# Editing a minibinder against a DUF3718 domain-containing protein

The target was a DUF3718 domain-containing protein from Pseudidiomarina aestuarii.

Target sequence: MMKWLIRITLSIIIGSSGYHIPSQAQQLGVQNVSADTALAICSFIRTNDTRALKQKLQYERKRLRDIYTSVRCNNLSLIQFALRHNAHDVGRFLAISANPDSVMQAGDMEWAKLNNLLDTPTGNVLRERMTCVRKSRVNGAEESCSQLFRNNDSRTENTLSFRR

Starting binder: MKIKKYELYLNGEYLRPALVDEDTNEVFIAMSADSSSVDVPTPFSSENGVYRFEADGKEYEVRKPEDEE

Backbone model:
Amino acid sequence: MMKWLIRITLSIIIGSSGYHIPSQAQQLGVQNVSADTALAICSFIRTNDTRALKQKLQYERKRLRDIYTSVRCNNLSLIQFALRHNAHDVGRFLAISANPDSVMQAGDMEWAKLNNLLDTPTGNVLRERMTCVRKSRVNGAEESCSQLFRNNDSRTENTLSFRR
Amino acid sequence: MKIKKYELYLNGEYLRPALVDEDTNEVFIAMSADSSSVDVPTPFSSENGVYRFEADGKEYEVRKPEDEE
Repeated sequence: MMKWLIRITLSIIIGSSGYHIPSQAQQLGVQNVSADTALAICSFIRTNDTRALKQKLQYERKRLRDIYTSVRCNNLSLIQFALRHNAHDVGRFLAISANPDSVMQAGDMEWAKLNNLLDTPTGNVLRERMTCVRKSRVNGAEESCSQLFRNNDSRTENTLSFRR
Repeated sequence: MKIKKYELYLNGEYLRPALVDEDTNEVFIAMSADSSSVDVPTPFSSENGVYRFEADGKEYEVRKPEDEE
């Protein structure tokens, strides 16, 4: 009976390496971002390097919308972090490209108001976009938002699936 | 601006990479969705490239990696 060594169950559980493996399970909905990738994203925002940020996202095969809620820089959202450091080239890109629901959930508009950062190049884009999103949702139409940020709105989904 | 890669430790154990702006002594920590948030205080003085702070009852250190000047 002792030979059962079925204590294996215990060993396996204690196999202690359970922590080894967590890295493979969470691809649902929001992709995990490695610590190094997250840090690079924060670095490119801190240095206002929109090109490097875009290249990094492309290399990782991620869109900003996929990672916006997954990465925080000093416990700030990406837009808040850009605003804090006056990184307005990156900040405008972030304000245009982030998922509006994520922006609202992070409280980016309220945060920017409280910190007096709405009257900035990033803050202006953020305000214009979020005002448009609110009007769209009341009217059930999104087109006015697309016209403000024509090359970035998510609408291409229909086109993409059409163009495979 | 002089941003360098450092290492974040909790209670002596390595957690993740960090950044430090060595000109301003600002510490930057990137968090993923699976991590507890860490409120990084405004810049502290460092001692020989070690930045220490406490958050949520936990003691953190941000240390220069091995021989990375």

All structures and binding outcomes here were computed, and none has been tested by experiment.

1. When the binder edits Pro17 to Ile, Leu19 to Ile, Glu26 to Gln and Ile29 to Leu were modeled, the complex was destabilized. No reliable pose emerged. In the parent, Leu19 had rested on the target's Leu39 and Ser43, and Glu26 had formed a salt bridge with its Arg46. Neutral glutamine cannot supply that charge, which was one possible cause. The starting design remained the parent.

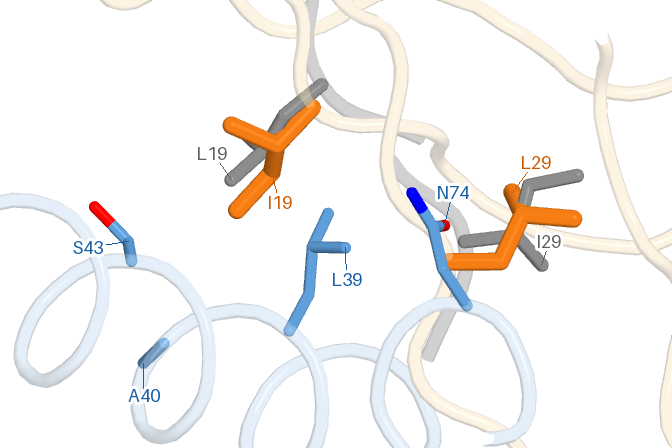
Leu19 to Ile and Ile29 to Leu, overlaid on the parent's pose near target Leu39, Ser43 and Asn74, with old side chains gray, new ones orange and target residues blue. Only one of the repeated predictions is pictured each time, with dashes for its possible hydrogen bonds; the discussion ignores those that don't recur across predictions.

2. Our model suggested that Ala18 to Val, Ala30 to Leu and Val40 to Glu hindered recognition of the target. The variant could not be placed with confidence and was dropped. Ala30, on the binder's third strand, had lain against the target's helical Ala38 and Leu39, where leucine may have been too bulky.

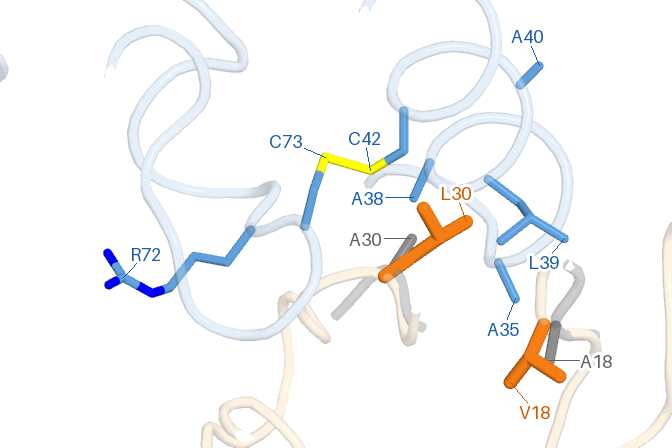
Ala30 to Leu and Ala18 to Val, overlaid on the parent's pose near target Ala38, Leu39 and Cys42.

3. The variant with Ala30 to Ile, Ala33 to Asn and Asp39 to Leu was predicted to be less able to bind. It too lacked a dependable pose and was discarded. Besides enlarging position 30 again, it removed the loop side chain, Asp39, that had hydrogen-bonded to the target's Asn75.

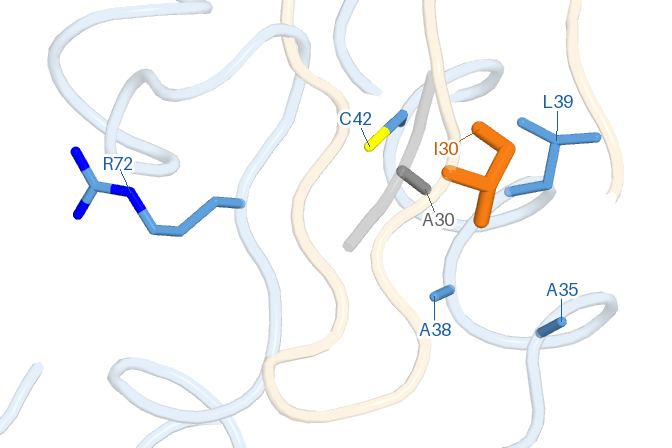
Ala30 to Ile, overlaid on the parent's pose near target Ala38, Leu39 and Cys42.

4. Phe28 to Trp, Ser32 to Thr and Val38 to Ile gave a variant predicted to bind far more tightly, and it became the parent. Like phenylalanine, Trp28 lay against the target's Arg46 and Phe81, but its larger ring plausibly covered them better. Thr32 and Ile38 only brushed the target, while the binder's Met31 gained packing against target Arg72, Asn74 and Asn75. No single edit could be credited.

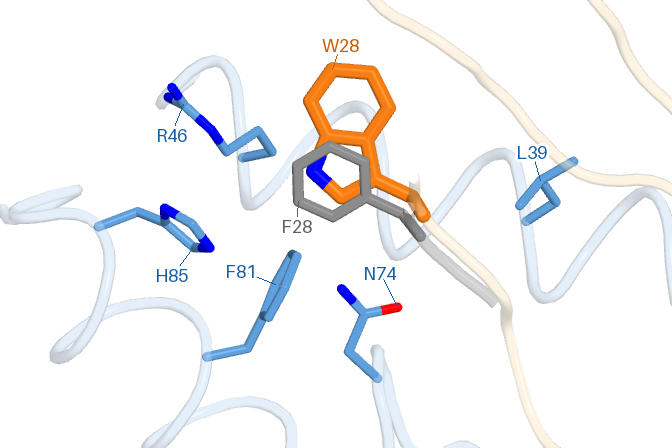
Phe28 to Trp, with target Arg46, Phe81 and His85.

5. When Ser36 to Arg and Ser37 to Asp were modeled, the complex was stabilized, and both edits were carried forward. In this binder loop, Ser36 had made no lasting contact and Ser37 had only grazed the target's Asn75. Now Arg36 reached target Trp4 and Asp37 settled against Asn75. The acid may also have suited the positive charge of nearby target Arg72.

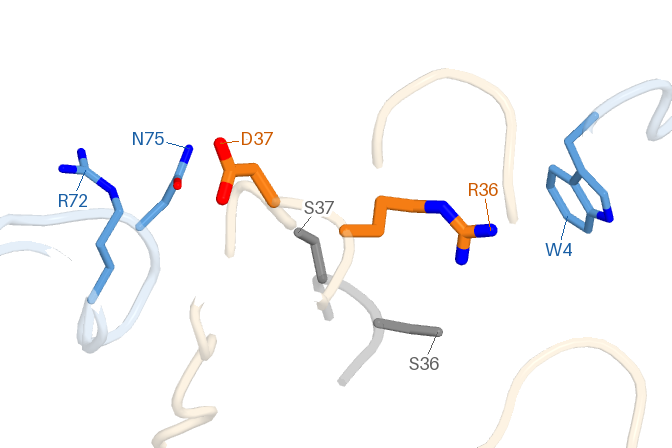
Ser37 to Asp and Ser36 to Arg, with target Trp4, Arg72 and Asn75.

6. Our model suggested that Leu19 to Ala and Ala33 to Pro enhanced recognition, making this variant the parent. Ala19, on the second strand, still touched the target's Leu39 but released Ser43. The binder's Trp28 now packed against target Cys42 and Ser43 and hydrogen-bonded to the serine, so trimming its neighbor may have made room. Pro33 stayed against target Ser70 but lost alanine's backbone hydrogen bonds, perhaps compensating by stiffening the loop.

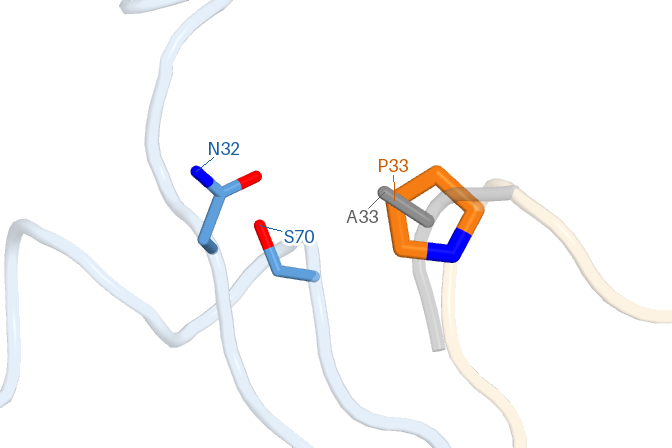
Ala33 to Pro, with target Asn32 and Ser70.

7. The variant with Ala18 to Tyr, Trp28 to Val and Thr32 to Phe was predicted to be much less able to bind, and was set aside. Val28 still touched the target's Cys42, Arg46 and Phe81, but offered less surface and could not hydrogen-bond to Ser43. The binder's Asp39 also lost its bond to target Asn75. New packing by Phe32 and a salt bridge from Asp21 to target Arg46 evidently did not compensate.

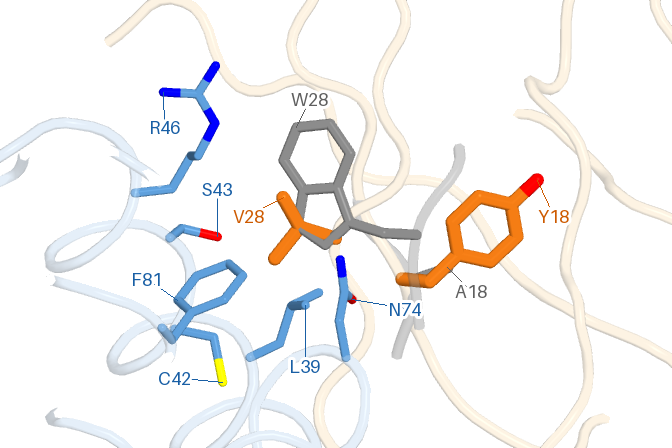
Trp28 to Val and Ala18 to Tyr, with the parent overlaid on the new pose near target Cys42, Ser43, Arg46 and Phe81.

8. Leu15 to Ile and Phe44 to Ala left predicted binding about level with the parent, which was retained. Neither strand position had a lasting contact with the target before or after, so little change was to be expected.

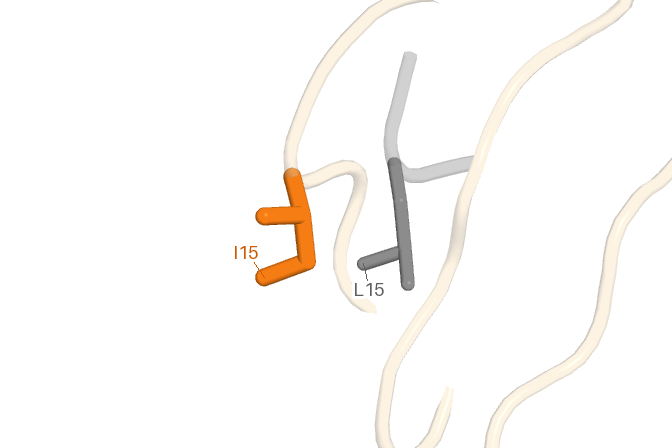
Leu15 to Ile, with no target residue near enough to draw.

9. When Trp28 to Glu and Asp39 to Arg were modeled, the complex was strongly destabilized, and the variant was rejected. Glu28 made attractive-looking contacts, including hydrogen bonds to the target's Ser43 and a salt bridge with Arg46. However, the pose shifted, Arg39 lost aspartate's bond to target Asn75, and the binder's Asp37 came off that residue too. New polar contacts apparently could not replace the ring and the loop's grip.

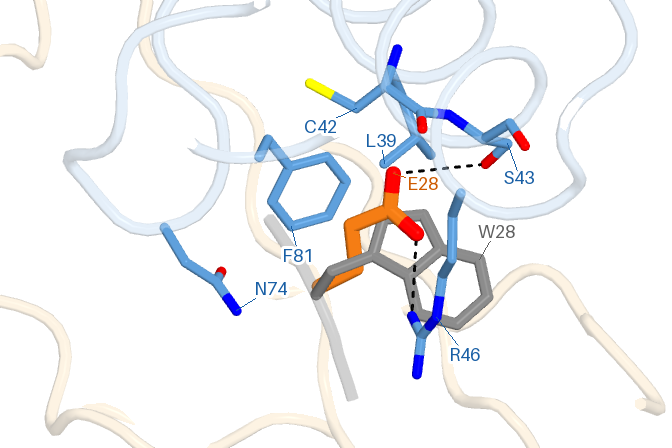
Trp28 to Glu, with target Cys42, Ser43, Arg46 and Phe81.

10. Our model suggested that Ile29 to Leu, Asp37 to Glu and Val40 to Ile did not appreciably affect recognition, so the parent stayed. Position 29 bonded to the target's Asn74 through its backbone, which leucine did equally well. Ile40 packed against Asn74 as valine had, although Glu37 only skimmed target Asn75.

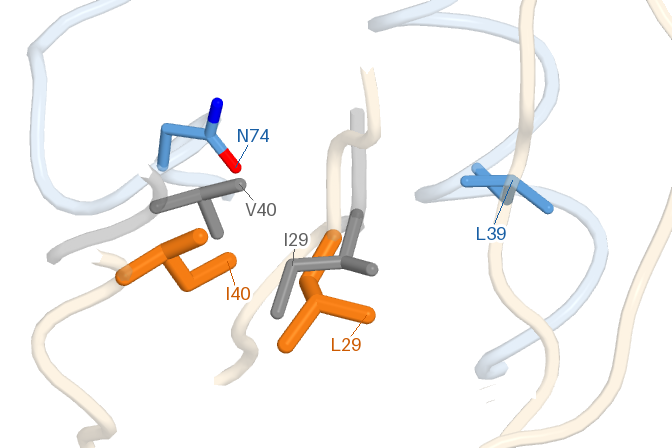
Ile29 to Leu and Val40 to Ile, with target Leu39 and Asn74.

11. The variant with Ile3 to Arg, Glu26 to Asp, Ala30 to Ser and Asp37 to Glu was predicted to be much less able to bind, and was dropped. It took a different pose, in which no edited residue held the target. Shorter Asp26 may have failed to reach target Arg46 and His85, which Glu26 had engaged. Polar serine may also have suited the target's Ala38, Leu39 and Cys42 poorly.

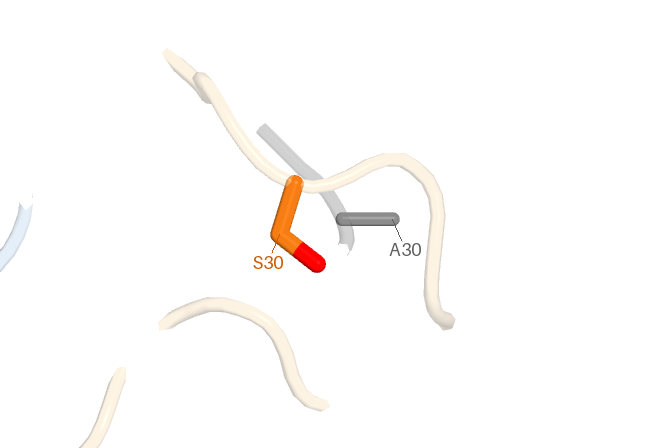
Ala30 to Ser, with the parent overlaid on the new pose and no target residue near enough to draw.

12. Ala18 to Pro, Ala30 to Gln, Met31 to Arg and Asp37 to Asn made predicted binding far looser. No credible pose was found, and none was kept. There were several suspects: proline can disrupt a strand, glutamine could crowd alanine's site, and Arg31 would bring positive charge beside the target's Arg72.

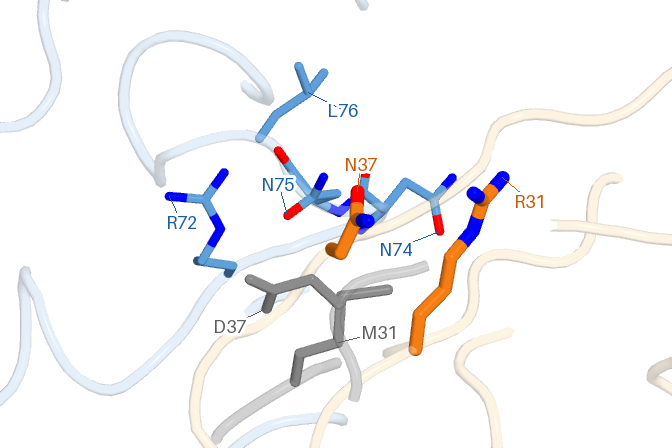
Asp37 to Asn and Met31 to Arg, overlaid on the parent's pose near target Arg72, Asn74 and Asn75.

13. When Ile3 to Thr, Lys5 to Glu and Ala30 to Leu were modeled, the complex was severely destabilized. Its pose was unresolved, and the parent stood. Lys5, on the first strand, had formed a salt bridge with the target's Asp36, so glutamate would turn attraction into repulsion. Leucine at position 30 was again a possible culprit.

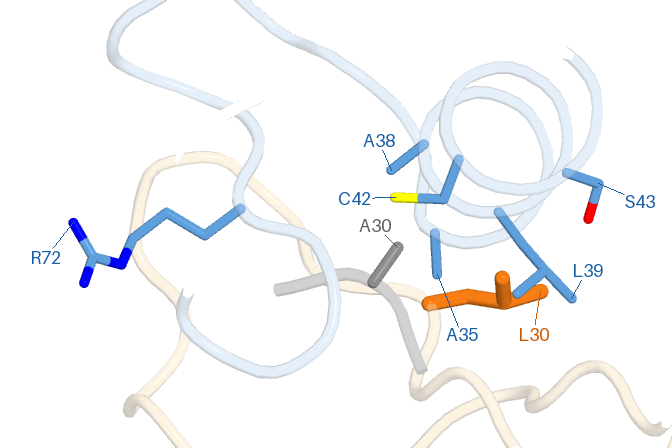
Ala30 to Leu, overlaid on the parent's pose near target Ala38, Leu39 and Cys42.

14. Our model suggested that Ile29 to Val, Met31 to Glu, Arg36 to Glu and Asp37 to Pro left recognition about the same, and they were not adopted. Val29 and Glu31 preserved the backbone bonds to the target's Asn74 and Arg72, respectively. Glu31 also lay against Arg72 and bonded to the backbone of target Asn75, which Pro37 still touched. Arg36 no longer had a lasting contact in the parent, so its charge reversal probably mattered little.

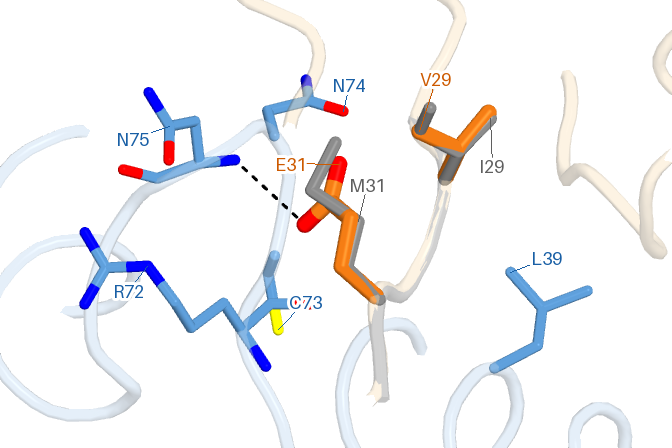
Met31 to Glu and Ile29 to Val, with target Arg72, Asn74 and Asn75.

15. The variant with Ala19 to Gln, Trp28 to Phe, Met31 to Asn and Thr32 to Ser was predicted to be much less able to bind, and was discarded. Gln19 bonded to the target's Ser43 and Arg46, but Phe28 lost tryptophan's hold on Cys42 and Ser43, and Asn31 lost methionine's packing. The pose shifted, separating the binder's Met1 from target Thr47 and its Lys5 from target Asp36.

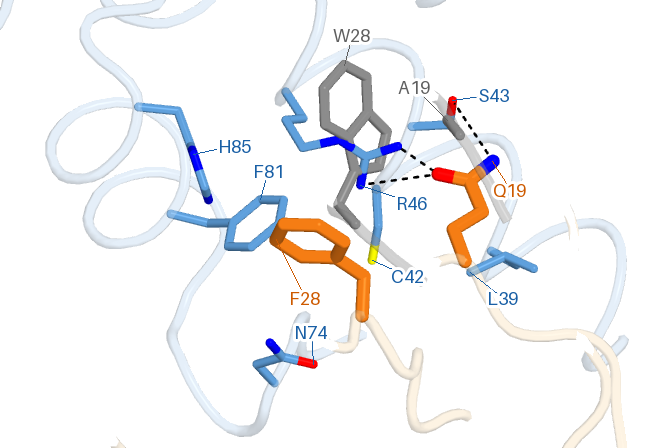
Trp28 to Phe and Ala19 to Gln, with target Ser43, Arg46 and Phe81.

16. Ala18 to Gln and Met31 to Phe gave far looser predicted binding, so the parent was kept. Gln18, like alanine, hardly met the target. Phe31 kept its backbone bond and packed against target Arg72, Asn74 and Asn75, but the binder's Asp39 and Val40 lost their contacts with those asparagines. The rigid ring may have displaced the binder's own loop.

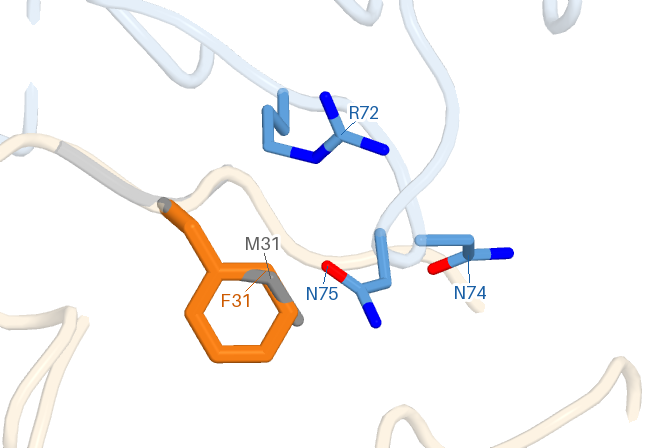
Met31 to Phe, with target Arg72, Asn74 and Asn75.

17. When Lys5 to Val, Ala19 to Leu and Met31 to Trp were modeled, the complex was greatly destabilized. The variant had no trustworthy pose and was dropped. It removed the charge facing the target's Asp36, restored bulk beside the binder's Trp28 and put a still larger ring at position 31. Any of these could have contributed.

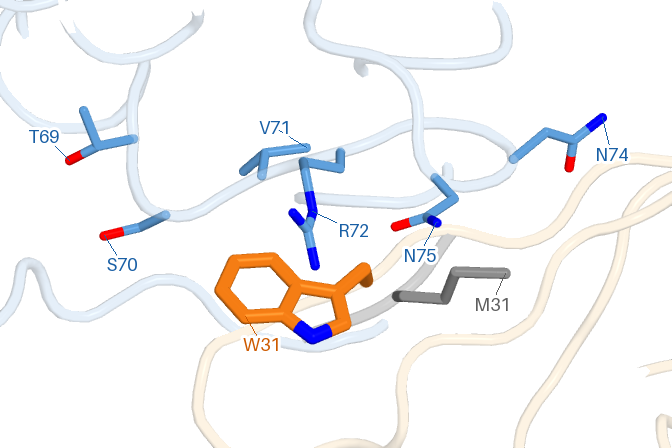
Met31 to Trp, with target Arg72, Asn74 and Asn75.

18. Our model suggested that Ala18 to Lys, Ala30 to Asp and Asp37 to Leu greatly hindered recognition. The pose was again uncertain, and the parent remained. In the parent's arrangement, Asp30 would press a charge against the target's nonpolar Ala38, Leu39 and Cys42, a plausible penalty.

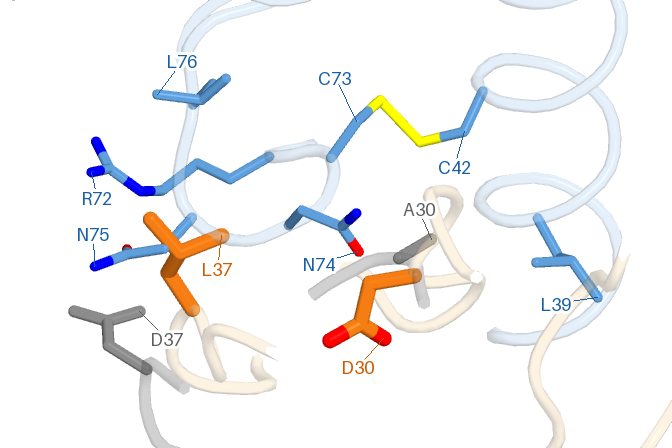
Ala30 to Asp and Asp37 to Leu, overlaid on the parent's pose near target Leu39, Cys42, Arg72 and Asn75.

19. The variant with Met31 to Ile, Thr42 to Asp, Ser46 to His and Asp67 to Gly was predicted to be better able to bind, and became the parent. Only position 31 touched the target. Strand-favoring isoleucine kept the backbone bond to target Arg72 and packed against that residue instead of Asn74 and Asn75. The binder's Asp21 gained a salt bridge with target Arg46 and its Pro17 met target Asp36, while Trp28 left target Cys42. The distant edits may also have helped.

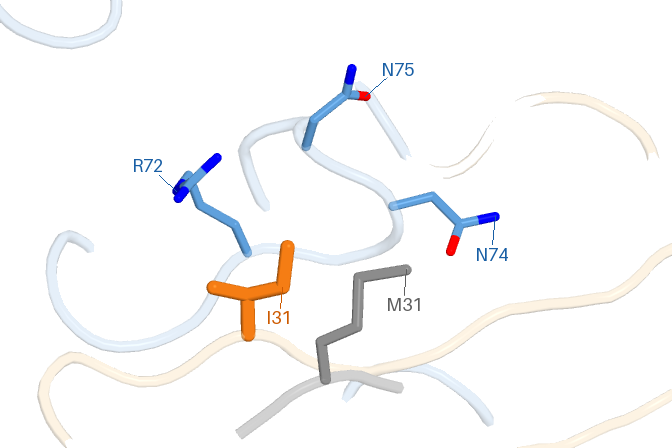
Met31 to Ile, with target Arg72, Asn74 and Asn75.

Variant 19 was the best overall, with a confidently modeled interface and far better predicted binding than the start. It accumulated the edits of variants 4, 5, 6 and 19.

Final binder: MKIKKYELYLNGEYLRPAAVDEDTNEVWIAITPDSRDIDVPDPFSHENGVYRFEADGKEYEVRKPEGEE

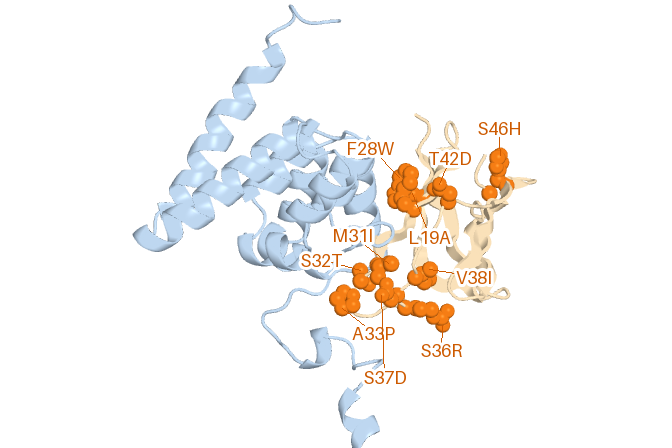
The whole final complex, with the target pale blue, the binder pale orange and side chains differing from the start as orange spheres.

The predictions favored a binder whose third strand bonded to the target's Arg72 and Asn74 through the backbone at positions 27, 29 and 31. Position 29 accepted Ile, Leu or Val. Position 31 suited Ile or Met and tolerated Glu, whereas aromatic rings, Arg and Asn appeared only in poorer variants.

Against the target's helices, the predictions favored Trp28, covering target Arg46 and Phe81 and bonding to Ser43, with small alanines at binder positions 19 and 30. Every variant that replaced Trp28 or Ala30 fared worse, as did all that changed Ala18, though other edits were always present.

Around this core, the preferred binder had Lys5 opposite target Asp36, Asp21 and Glu26 opposite Arg46, and Asp37 opposite Arg72. Its loop placed Pro33 on target Ser70, Asp39 on Asn75 and a Val or Ile at position 40 on Asn74. The predictions argued against removing the charges at positions 5, 26 and 39, crowding position 30, or gaining a local contact at the expense of the surrounding interface.